The target is a PTS EIIA type-2 domain-containing protein from Enterococcus, and the sequence below may be one domain of it. Proteins of this family help bacteria take up sugars by relaying phosphate groups.

Target sequence: MELISKELIDLNQSCSSKQEVFEQAAAIAFQHGRITDQEKVVEGLFQREAQTSTGMIDGFAIPHTQNEAVKVPSIIILRNAADIEWETMDDSNVRFVLAILIPKQAENNLHLKILSAISRKLMDERYRKFLLAAESRTEVVDLLEGIS

The binder is a nanobody, a single small antibody domain of 125 residues, numbered here straight along the chain.

Starting binder sequence: QVQLVESGGGSVQAGGSLRLSCAASGRTSNIQAMAWFRQAPGKERENVAVIDLRSNTTYYAESVKGRFTISRDNAKNTVYLQMNSLKPEDTAVYYCAAARWLSWGGQPILMPFYWGQGTQVTVSS

Folding the sequences together gives this model.
């Protein structure tokens, strides 16, 4: 199973809160066999978020959890139609979410490698603009190529 | 918001030195680290040096360790990159960045959230 795939991408979400975003991310992951327990994944995402916000800049957030309920490393990608209130580095609200789900028994530093790779892409304003404007899930997969 | 203005770029012969400056202004209270990045034509932007603003701890890419020094002037909200023993491979646009740390299970990741306009450094053979 690939870390990033079209089945894990929804570009037309209408969530109204961080809670709904985490629930939708877990539901997608569950539907596609990536996790065994939606409530544990949502709880893990909130527990990590409570340490420090994962809101970035320009409407992006990268919530993440290393969790016993995760079977396969997965990135769940949600683009929301409306702004979601989220504490961010630049005081923007969130529209684009990359939820990173890592098994508890993953190899050392896999979670850091994935987070670093995503962060490198998101440092580039061009990639952020392309992701926000993407018209297909295939486009999103192509833009994120190289994240392993 | 934060504005970052770089200066000090230019052309120099291999073995020479340059000193870059980055002046930060605006809402600077949320900045945890200042960093220099560089981007050569056709390549990805790469981190060169970081200074943590609480501890003054510095970090360097292996390719510049021992040749480059990052420092700061707290009174002026200014960060410097002293570049010695320059090589043609150091040719790039150099960017100042304001960043914070993102931690997940120990080892922190530098997360830039504002960038300067960049200053060109060219090192001739």
């Amino acid at each position: 199973m690939e870390l990033i795939s079209k089945e894990l991408i929804d570009l037309n979400q209408s969530c109204s809160s961080k809670q709904e975003v985490f629930e939708q991310a877990a539901a997608i992951a569950f539907q596609h066999g990536r996790i065994t327990d939606q409530e544990k994944v949502v709880e893990g995402l909130f527990q990590r978020e409570a340490q420090t916000s994962t809101g970035m800049i320009d409407g992006f957030a990268i919530p993440h959890t290393q969790n016993e309920a995760v079977k396969v490393p997965s990135i769940i990608i949600l683009r929301n139609a409306a702004d979601i209130e989220w504490e961010t580095m630049d005081d923007s609200n969130v529209r684009f979410v990359l939820a990173i789900l890592i098994p508890k028994q993953a190899e050392n530093n896999l979670h850091l490698k994935i987070l670093s790779a995503i962060s490198r892409k998101l440092m580039d304003e061009r990639y952020r603009k392309f992701l926000l404007a993407a018209e297909s899930r295939t486009e999103v997969v192509d833009l994120l190529e190289g994240i392993s | 918001q934060v504005q970052l203005v770089e200066s000090g770029g230019g052309s120099v012969q291999a073995g020479g030195s340059l000193r870059l400056s980055c002046a930060a202004s605006g809402r600077t209270s949320n900045i945890q680290a200042m960093a220099w990045f560089r981007q050569a034509p056709g390549k990805e932007r790469e981190n060169v040096a970081v200074i943590d603003l609480r501890s003054n701890t510095t970090y360097y890419a292996e390719s510049v360790k021992g040749r480059f020094t990052i420092s700061r002037d707290n009174a002026k909200n200014t960060v410097y990159l002293q570049m010695n023993s320059l090589k043609p491979e150091d040719t790039a646009v150099y960017y100042c960045a304001a960043a914070r740390w993102l931690s997940w299970g120990g080892q922190p990741i530098l997360m830039p959230f504002y960038w300067g306009q960049g200053t060109q450094v060219t090192v001739s053979s």

The site on the target combines helices, strands and loops. Its helices offer greasy residues such as Leu112, Leu115, Leu122 and Met123, alongside the polar Ser119 and the charged Arg48. Strand residues His64, Thr65, Gln66, Ile100 and Ile102 lie in the same site, and loops add Met56, Met89 and the acidic pair Asp90 and Asp91. The starting binder meets this surface mostly through its third loop, CDR3, with help from CDR1 and two framework residues, Phe37 and Trp115.

Everything here, from the structures to the effects on binding, is calculated; none of it has been measured.

In each round, substitutions are made in the best design so far. The variant replaces that design only if it is predicted to bind better.

## Round 1: p.Ser103Arg

This round changes one CDR3 residue of the binder. For the p.Ser103Arg variant, the interface with the target is predicted to be far better, so it becomes the best design so far.

Residue 103 makes a backbone hydrogen bond to the target's Arg48 both before and after. The new contacts come from its neighbors: Leu102 now touches Met56, Gly105 makes a backbone hydrogen bond to His111, and Met111 reaches Leu122. The arginine side chain has no clear partner of its own, so the contacts don't show directly why it helps.

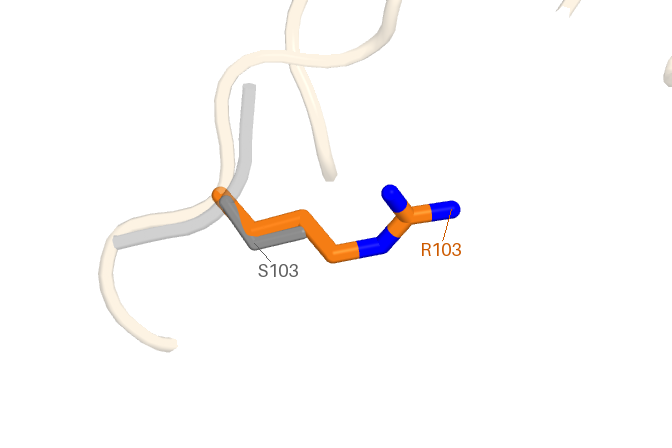
The p.Ser103Arg substitution, with the old side chain in gray and the new one in orange; target residues would be blue, but none is close enough to be drawn. Each close-up shows one of several predicted models, with close polar atoms joined by dashes; the text follows the consensus of the predictions, so the two can differ.

## Round 2: p.Asn30Asp, p.Gly105Asp and p.Ile109Asn

One substitution falls in CDR1 and two in CDR3. Our model estimates that together they diminish binding severely, and the best design so far stays in place.

Before the change, Asn30 only grazes Met89, Gly105 makes its backbone hydrogen bond to His111, and Ile109 sits against Leu112, Leu115 and Ser116. Afterward, the binder has no reliable predicted placement. Putting polar asparagine where isoleucine met two leucines probably costs something, but the three effects can't be separated.

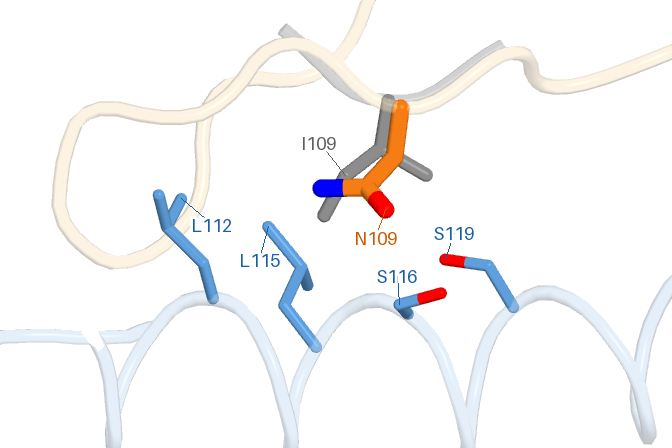
The p.Ile109Asn substitution, laid onto the earlier design's pose, with target residues Leu112, Leu115, Ser116 and Ser119.

## Round 3: p.Arg100Lys

This is a swap of one positively charged CDR3 residue for another. All told, the p.Arg100Lys variant is predicted to bind the target about as strongly as before, and it is not carried forward.

Arg100 uses its side chain to hydrogen-bond to the backbone of Ser53 and also rests on Met89. Lys100 keeps only the Met89 contact. The lost hydrogen bond therefore seems to contribute little to the predicted affinity.

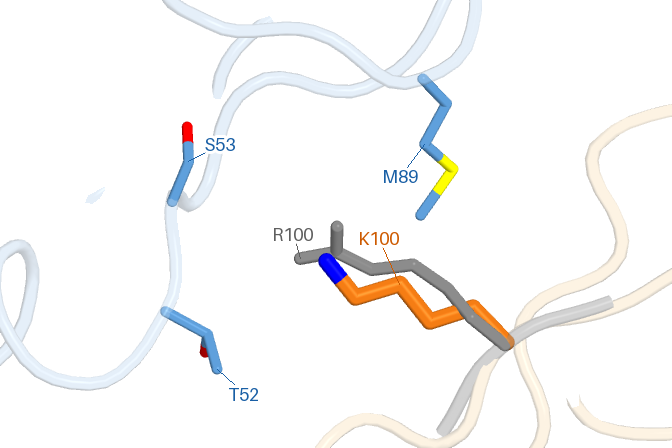
The p.Arg100Lys substitution, with target residues Thr52, Ser53 and Met89.

## Round 4: p.Gly105Lys, p.Gln107Ala and p.Pro112Asp

All three substitutions are in CDR3. Under this trio, predicted affinity for the target goes down sharply, and the best design so far is kept.

In that design, Gly105 bonds through its backbone to His111, Gln107 makes only marginal contact with Leu112, and Pro112 lies against Met123. None of these contacts can be traced in the variant, whose position on the target is uncertain. A charged aspartate is likely a poor match for greasy Met123, though the round doesn't show which substitution does the damage.

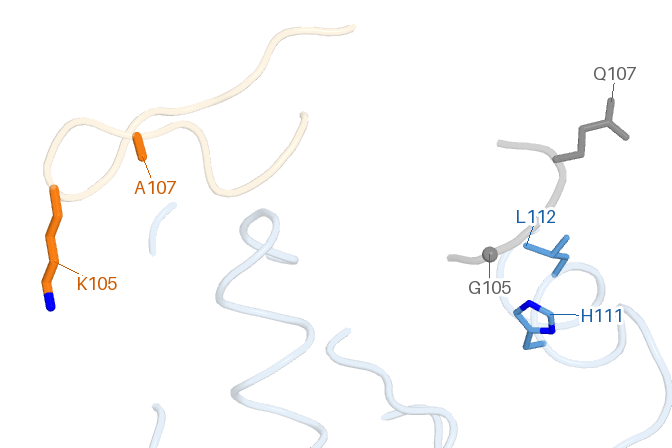
The p.Gly105Lys and p.Gln107Ala substitutions, laid onto the earlier design's pose, with target residues His111 and Leu112.

## Round 5: p.Gly105Asn

Here position 105 is changed alone. p.Gly105Asn yields a binder that, compared to the best design so far, is predicted to grip the target far less firmly, so it is dropped.

Glycine has no side chain, and its contribution is a backbone hydrogen bond to His111. With asparagine, the model no longer finds a dependable docking position. The likeliest reason is size: even a modest side chain may be too much here.

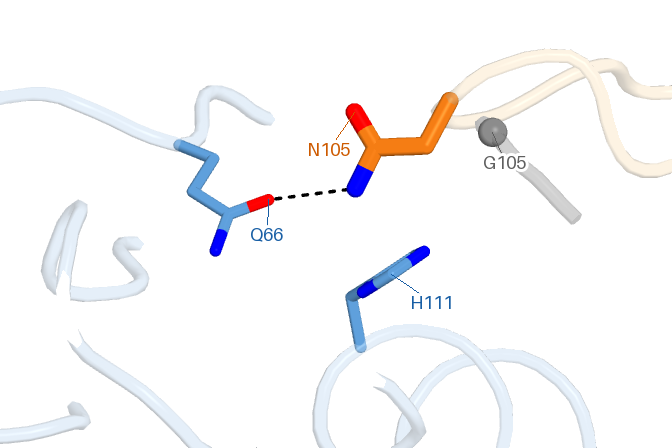
The p.Gly105Asn substitution, with target residues Gln66 and His111.

## Round 6: p.Trp104Asn

This substitution replaces a large aromatic CDR3 residue with a small polar one. For the p.Trp104Asn variant, the interface with the target is predicted to be far worse, and the best design so far stands.

Trp104 touches more of the target than any other binder residue: His64, Thr65, Gln66, Ile100, Ile102, His111 and Leu115. Its backbone also hydrogen-bonds to His111. Asparagine is probably too small and too polar to replace that broad contact, and the predicted placement becomes unreliable.

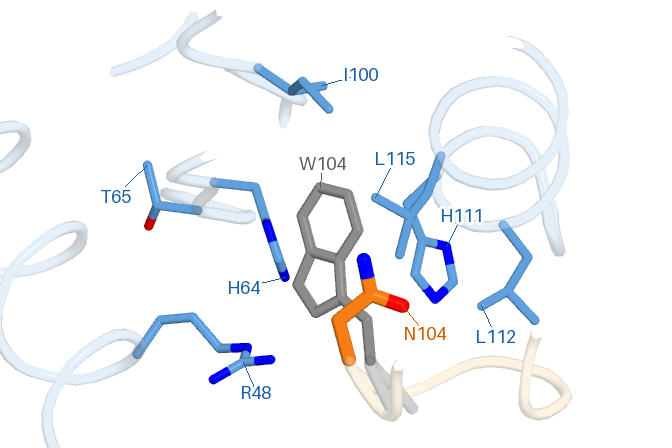
The p.Trp104Asn substitution, laid onto the earlier design's pose, with target residues Arg48, His64, Thr65, Ile100, His111, Leu112 and Leu115.

## Round 7: p.Arg27Asn, p.Arg103Gly and p.Phe113Ile

One substitution is in CDR1 and two are in CDR3. Our model estimates that the trio does not noticeably change binding, so the best design so far remains.

Arg27's salt bridge with Asp91 becomes a hydrogen bond from Asn27. Gly103 keeps the backbone bond to Arg48 and adds one to His64, while Ile113 still covers Ile57 and Met89. The binder also shifts: Asn30 gains contacts with Glu87 and Thr88, and Ile31 with Met89, but Trp104 loses Ile100 and its bond to His111, and Leu102 loses Met56. These gains and losses may roughly cancel.

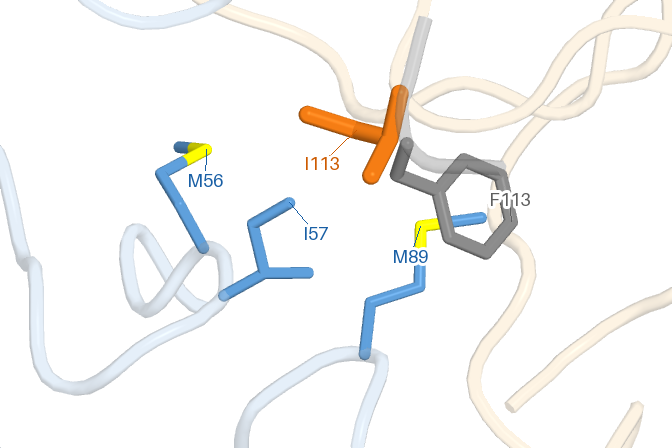
The p.Phe113Ile substitution, with target residues Met56, Ile57 and Met89.

## Round 8: p.Arg103Lys

Position 103 changes alone, from one positive residue to another. All told, the p.Arg103Lys variant is predicted to bind the target more weakly, and it is not kept.

The backbone hydrogen bond to Arg48 disappears, leaving Lys103 with only slight contact to Arg48 and Gln51. Leu102 also loses Met56, and Met111 loses Leu122, two contacts that arrived with arginine in round 1. Since both residues carry a positive charge, charge alone is unlikely to explain arginine's advantage.

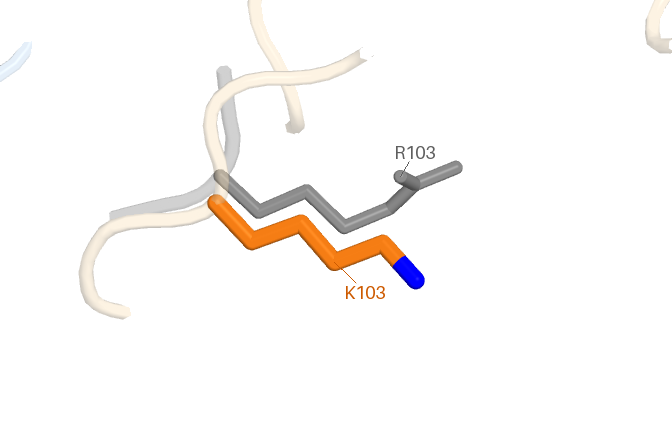
The p.Arg103Lys substitution, with no target residue close enough to be drawn.

## Round 9: p.Arg100Gln

Position 100 returns, this time with an uncharged residue. Under p.Arg100Gln, predicted affinity for the target holds about steady, and the best design so far is unchanged.

Gln100 gives up the hydrogen bond to the Ser53 backbone but stays on Met89, much as lysine did. Elsewhere, Ile109 loses Leu112. A positive charge at position 100 therefore appears unnecessary.

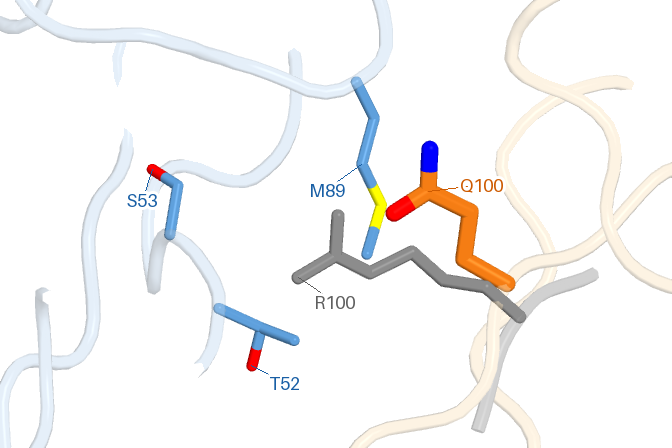
The p.Arg100Gln substitution, with target residues Thr52, Ser53 and Met89.

## Round 10: p.Gly106Asp, p.Pro112Ile and p.Tyr114Lys

These three substitutions sit toward the end of CDR3. The trio yields a binder that, compared to the best design so far, is predicted to grip the target far less firmly, and it goes no further.

Gly106 lies at the edge of Leu112, Pro112 rests on Met123, and Tyr114 just reaches Asp90. The variant can't be placed with confidence. A charged aspartate near Leu112 is one plausible problem, but the round can't assign the loss to any single substitution.

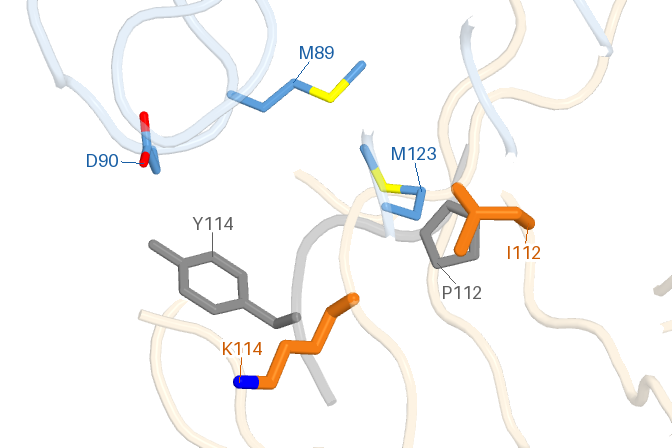
The p.Pro112Ile and p.Tyr114Lys substitutions, with target residues Met89, Asp90 and Met123.

## Round 11: p.Leu102Ile

This CDR3 substitution exchanges two greasy residues of the same size. For the p.Leu102Ile variant, the interface with the target is predicted to be far worse, so the best design so far holds.

Leu102 touches Met56 and Leu115, and with isoleucine the model can't settle on a binding position. Because size and greasiness barely change, the difference probably lies in the shape of the side chain.

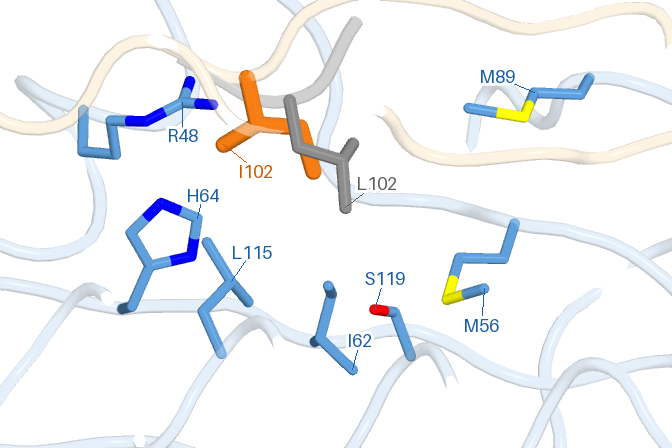
The p.Leu102Ile substitution, with target residues Arg48, Met56, Ile62, His64, Met89, Leu115 and Ser119.

## Round 12: p.Gly105Leu

Position 105 now receives a greasy side chain. Our model estimates that p.Gly105Leu greatly diminishes binding, and the substitution is discarded.

The glycine's backbone hydrogen bond to His111 is again lost from view, along with any trustworthy placement. Leucine is bulky but not polar, so polarity can't be the whole problem; added size remains the simpler inference.

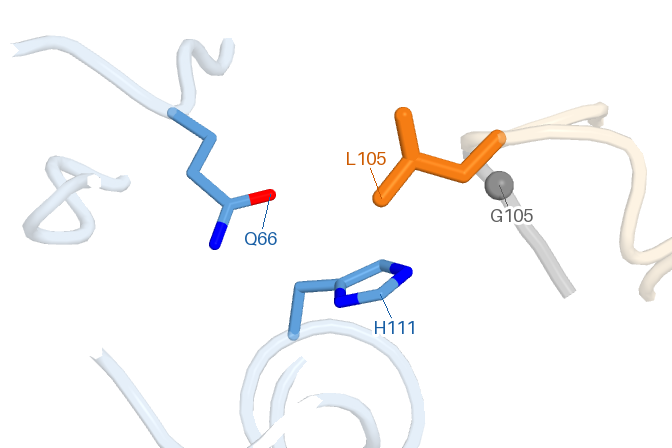
The p.Gly105Leu substitution, with target residues Gln66 and His111.

## Round 13: p.Gly105Thr

The same glycine is replaced with threonine, which is smaller than leucine. All told, the p.Gly105Thr variant is predicted to bind the target much more weakly, and the best design so far stays.

Once more, the backbone bond to His111 has no confident counterpart in the variant. Asparagine, leucine and threonine differ in chemistry, but each adds a side chain where glycine has none, which again suggests a lack of room.

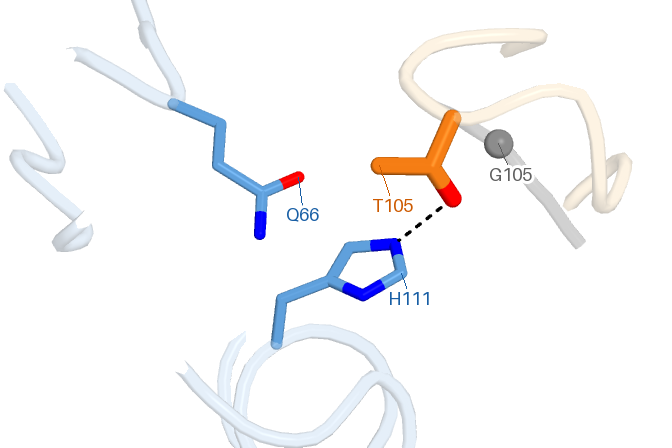
The p.Gly105Thr substitution, with target residues Gln66 and His111.

## Round 14: p.Met111Phe

A flexible greasy CDR3 residue gives way to an aromatic one. Under p.Met111Phe, predicted affinity for the target goes up by a large margin, and this variant becomes the best design so far.

Met111 already touches Met56, Met89, Ser119 and Leu122. Phe111 keeps all four and adds Met123. The broad, greasy ring probably suits this methionine-rich part of the site.

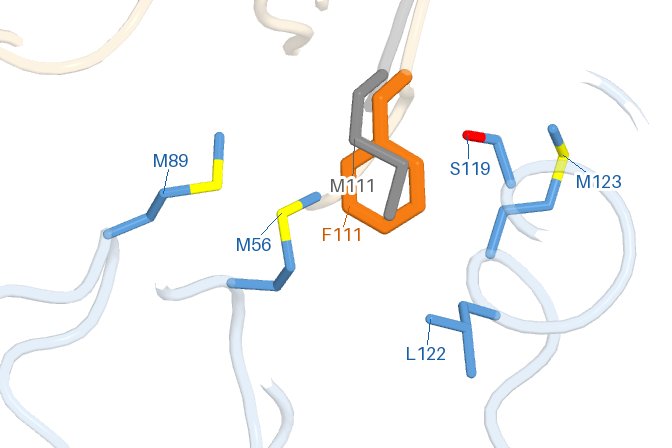
The p.Met111Phe substitution, with target residues Met56, Met89, Ser119, Leu122 and Met123.

## Round 15: p.Asn30Lys, p.Ala99Gly and p.Arg100Gln

One substitution is in CDR1 and two are in CDR3. The trio yields a binder that, compared to the best design so far, is predicted to grip the target more firmly, and it is carried forward.

Asn30 hydrogen-bonds to the backbone of Met89. Lys30 instead bonds to the backbone of Thr88, rests on Met89 and forms a salt bridge with Asp91. Gln100 stays on Met89 and bonds to the backbone of Gly55, while Gly99 adds almost nothing. Leu110 gains a backbone bond to Ser119, and Phe111 trades Met89 for Ile62 and Leu115; Leu102 loses Met56, and Ile109 loses Leu112. Lysine's charge pairing with Asp91 is a likely contributor, but it isn't tested alone.

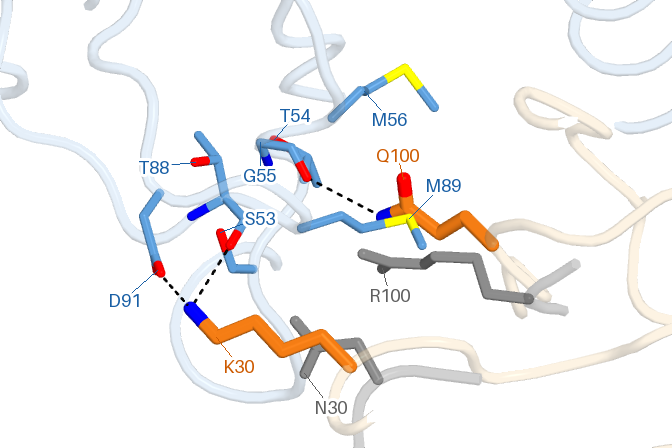
The p.Asn30Lys and p.Arg100Gln substitutions, with target residues Ser53, Thr54, Gly55, Met56, Thr88, Met89 and Asp91.

## Round 16: p.Pro112Trp

This round puts the largest side chain at position 112. For the p.Pro112Trp variant, the interface with the target is predicted to be far worse, and the best design so far is retained.

Pro112 makes a compact contact with Met123. Tryptophan is greasy enough for that neighbor, yet no credible placement emerges, so its bulk is the likelier difficulty.

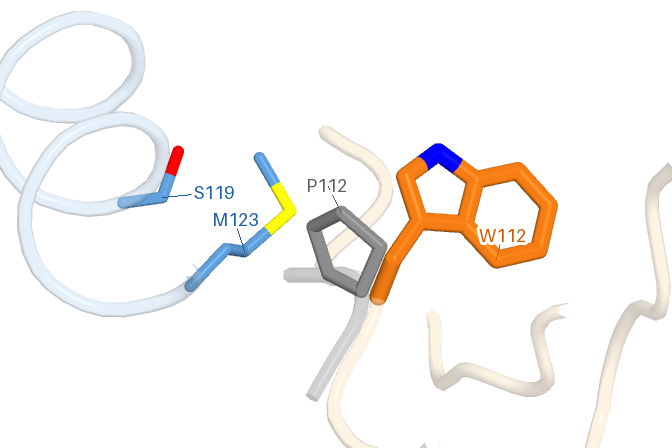
The p.Pro112Trp substitution, with target residues Ser119 and Met123.

## Round 17: p.Phe111Met

This substitution restores the starting residue at position 111, now in a changed background. Our model estimates that p.Phe111Met strongly diminishes binding, and phenylalanine stays.

Phe111 touches Met56, Ile62, Leu115, Ile118 and Ser119. Met111 holds on to Met56 and Ser119 and picks up Met123, but loses the other three. Leu110 also loses its backbone bond to Ser119, and Phe113 exchanges Met89 and Leu122 for Met123, while Gln32 gains Met89. Losing the aromatic ring probably leaves the greasy pocket less well filled.

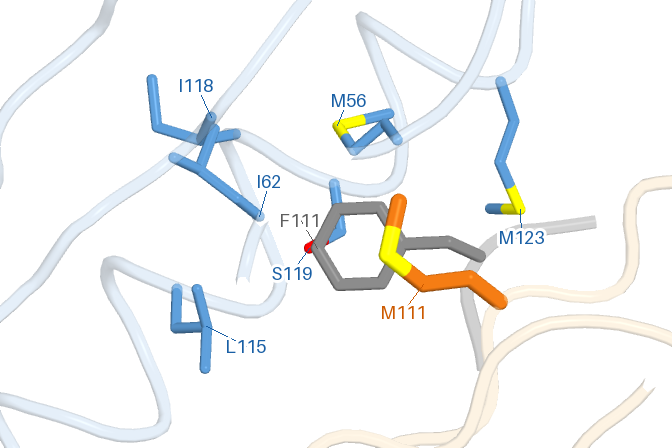
The p.Phe111Met substitution, with target residues Met56, Ile62, Leu115, Ile118, Ser119 and Met123.

## Round 18: p.Gln100Ile, p.Leu102Glu and p.Leu110Ile

All three substitutions are in CDR3. All told, this variant is predicted to bind the target much more weakly, and the best design so far is not replaced.

Glu102 gains a salt bridge with Arg48 and a hydrogen bond to His64, but gives up Leu115. Ile100 keeps Met89 without the bond to Gly55, and Ile110 loses the backbone bond to Ser119. The binder shifts, and Trp104 loses Thr65 and Ile100. The new charge pairing apparently doesn't make up for the lost contacts, although the three substitutions can't be judged separately.

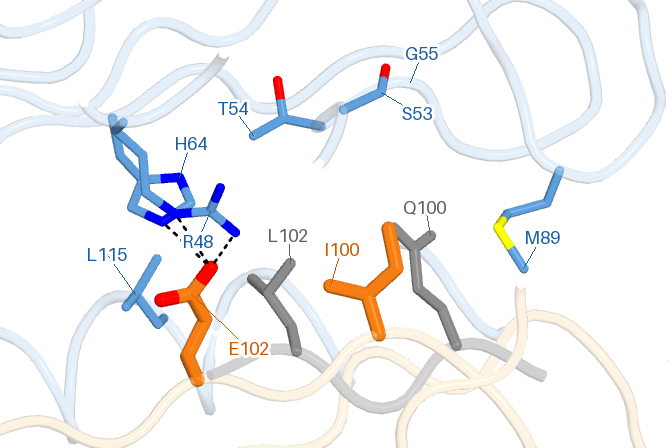
The p.Gln100Ile and p.Leu102Glu substitutions, with target residues Arg48, Ser53, Thr54, Gly55, His64, Met89 and Leu115.

## The final design

The overall best is the round 15 variant, predicted to bind far better than the start. It carries p.Asn30Lys, p.Ala99Gly, p.Arg100Gln, p.Ser103Arg and p.Met111Phe.

Final binder sequence: QVQLVESGGGSVQAGGSLRLSCAASGRTSKIQAMAWFRQAPGKERENVAVIDLRSNTTYYAESVKGRFTISRDNAKNTVYLQMNSLKPEDTAVYYCAAGQWLRWGGQPILFPFYWGQGTQVTVSS

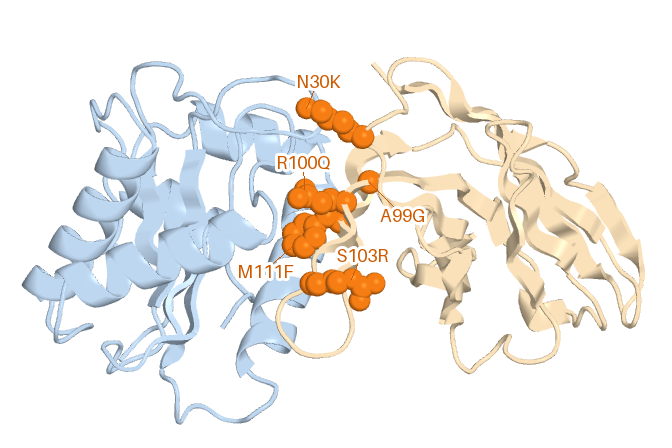
The whole final complex, with the target in pale blue, the binder in pale orange, and the side chains that differ from the start as orange spheres.

## What this target wants from a binder

The predictions favor a greasy, closely fitted CDR3. Trp104 covers the widest area, and its one replacement, asparagine, fares badly. Position 102 favors leucine: isoleucine alone fails, and glutamate fails in company. Position 111 favors phenylalanine over methionine, a preference seen in both directions.

Position 105 favors glycine. Three single replacements fail, and two others appear in failed groups, so side chains there are best avoided. Proline looks best at 112, where tryptophan alone is too much; aspartate and isoleucine also do poorly there, but only within groups.

Position 103 favors arginine over serine or lysine, for reasons the contacts leave partly open, and glycine is tolerated within one group. Position 100 is forgiving, accepting arginine, lysine or glutamine beside Met89. Near Asp91, a positive residue at 30 looks promising, and 27 can apparently be arginine or asparagine, though both positions are tested only in groups.

The broader lesson is to protect the greasy core and the tight glycine first, then look for charge pairing at the edge.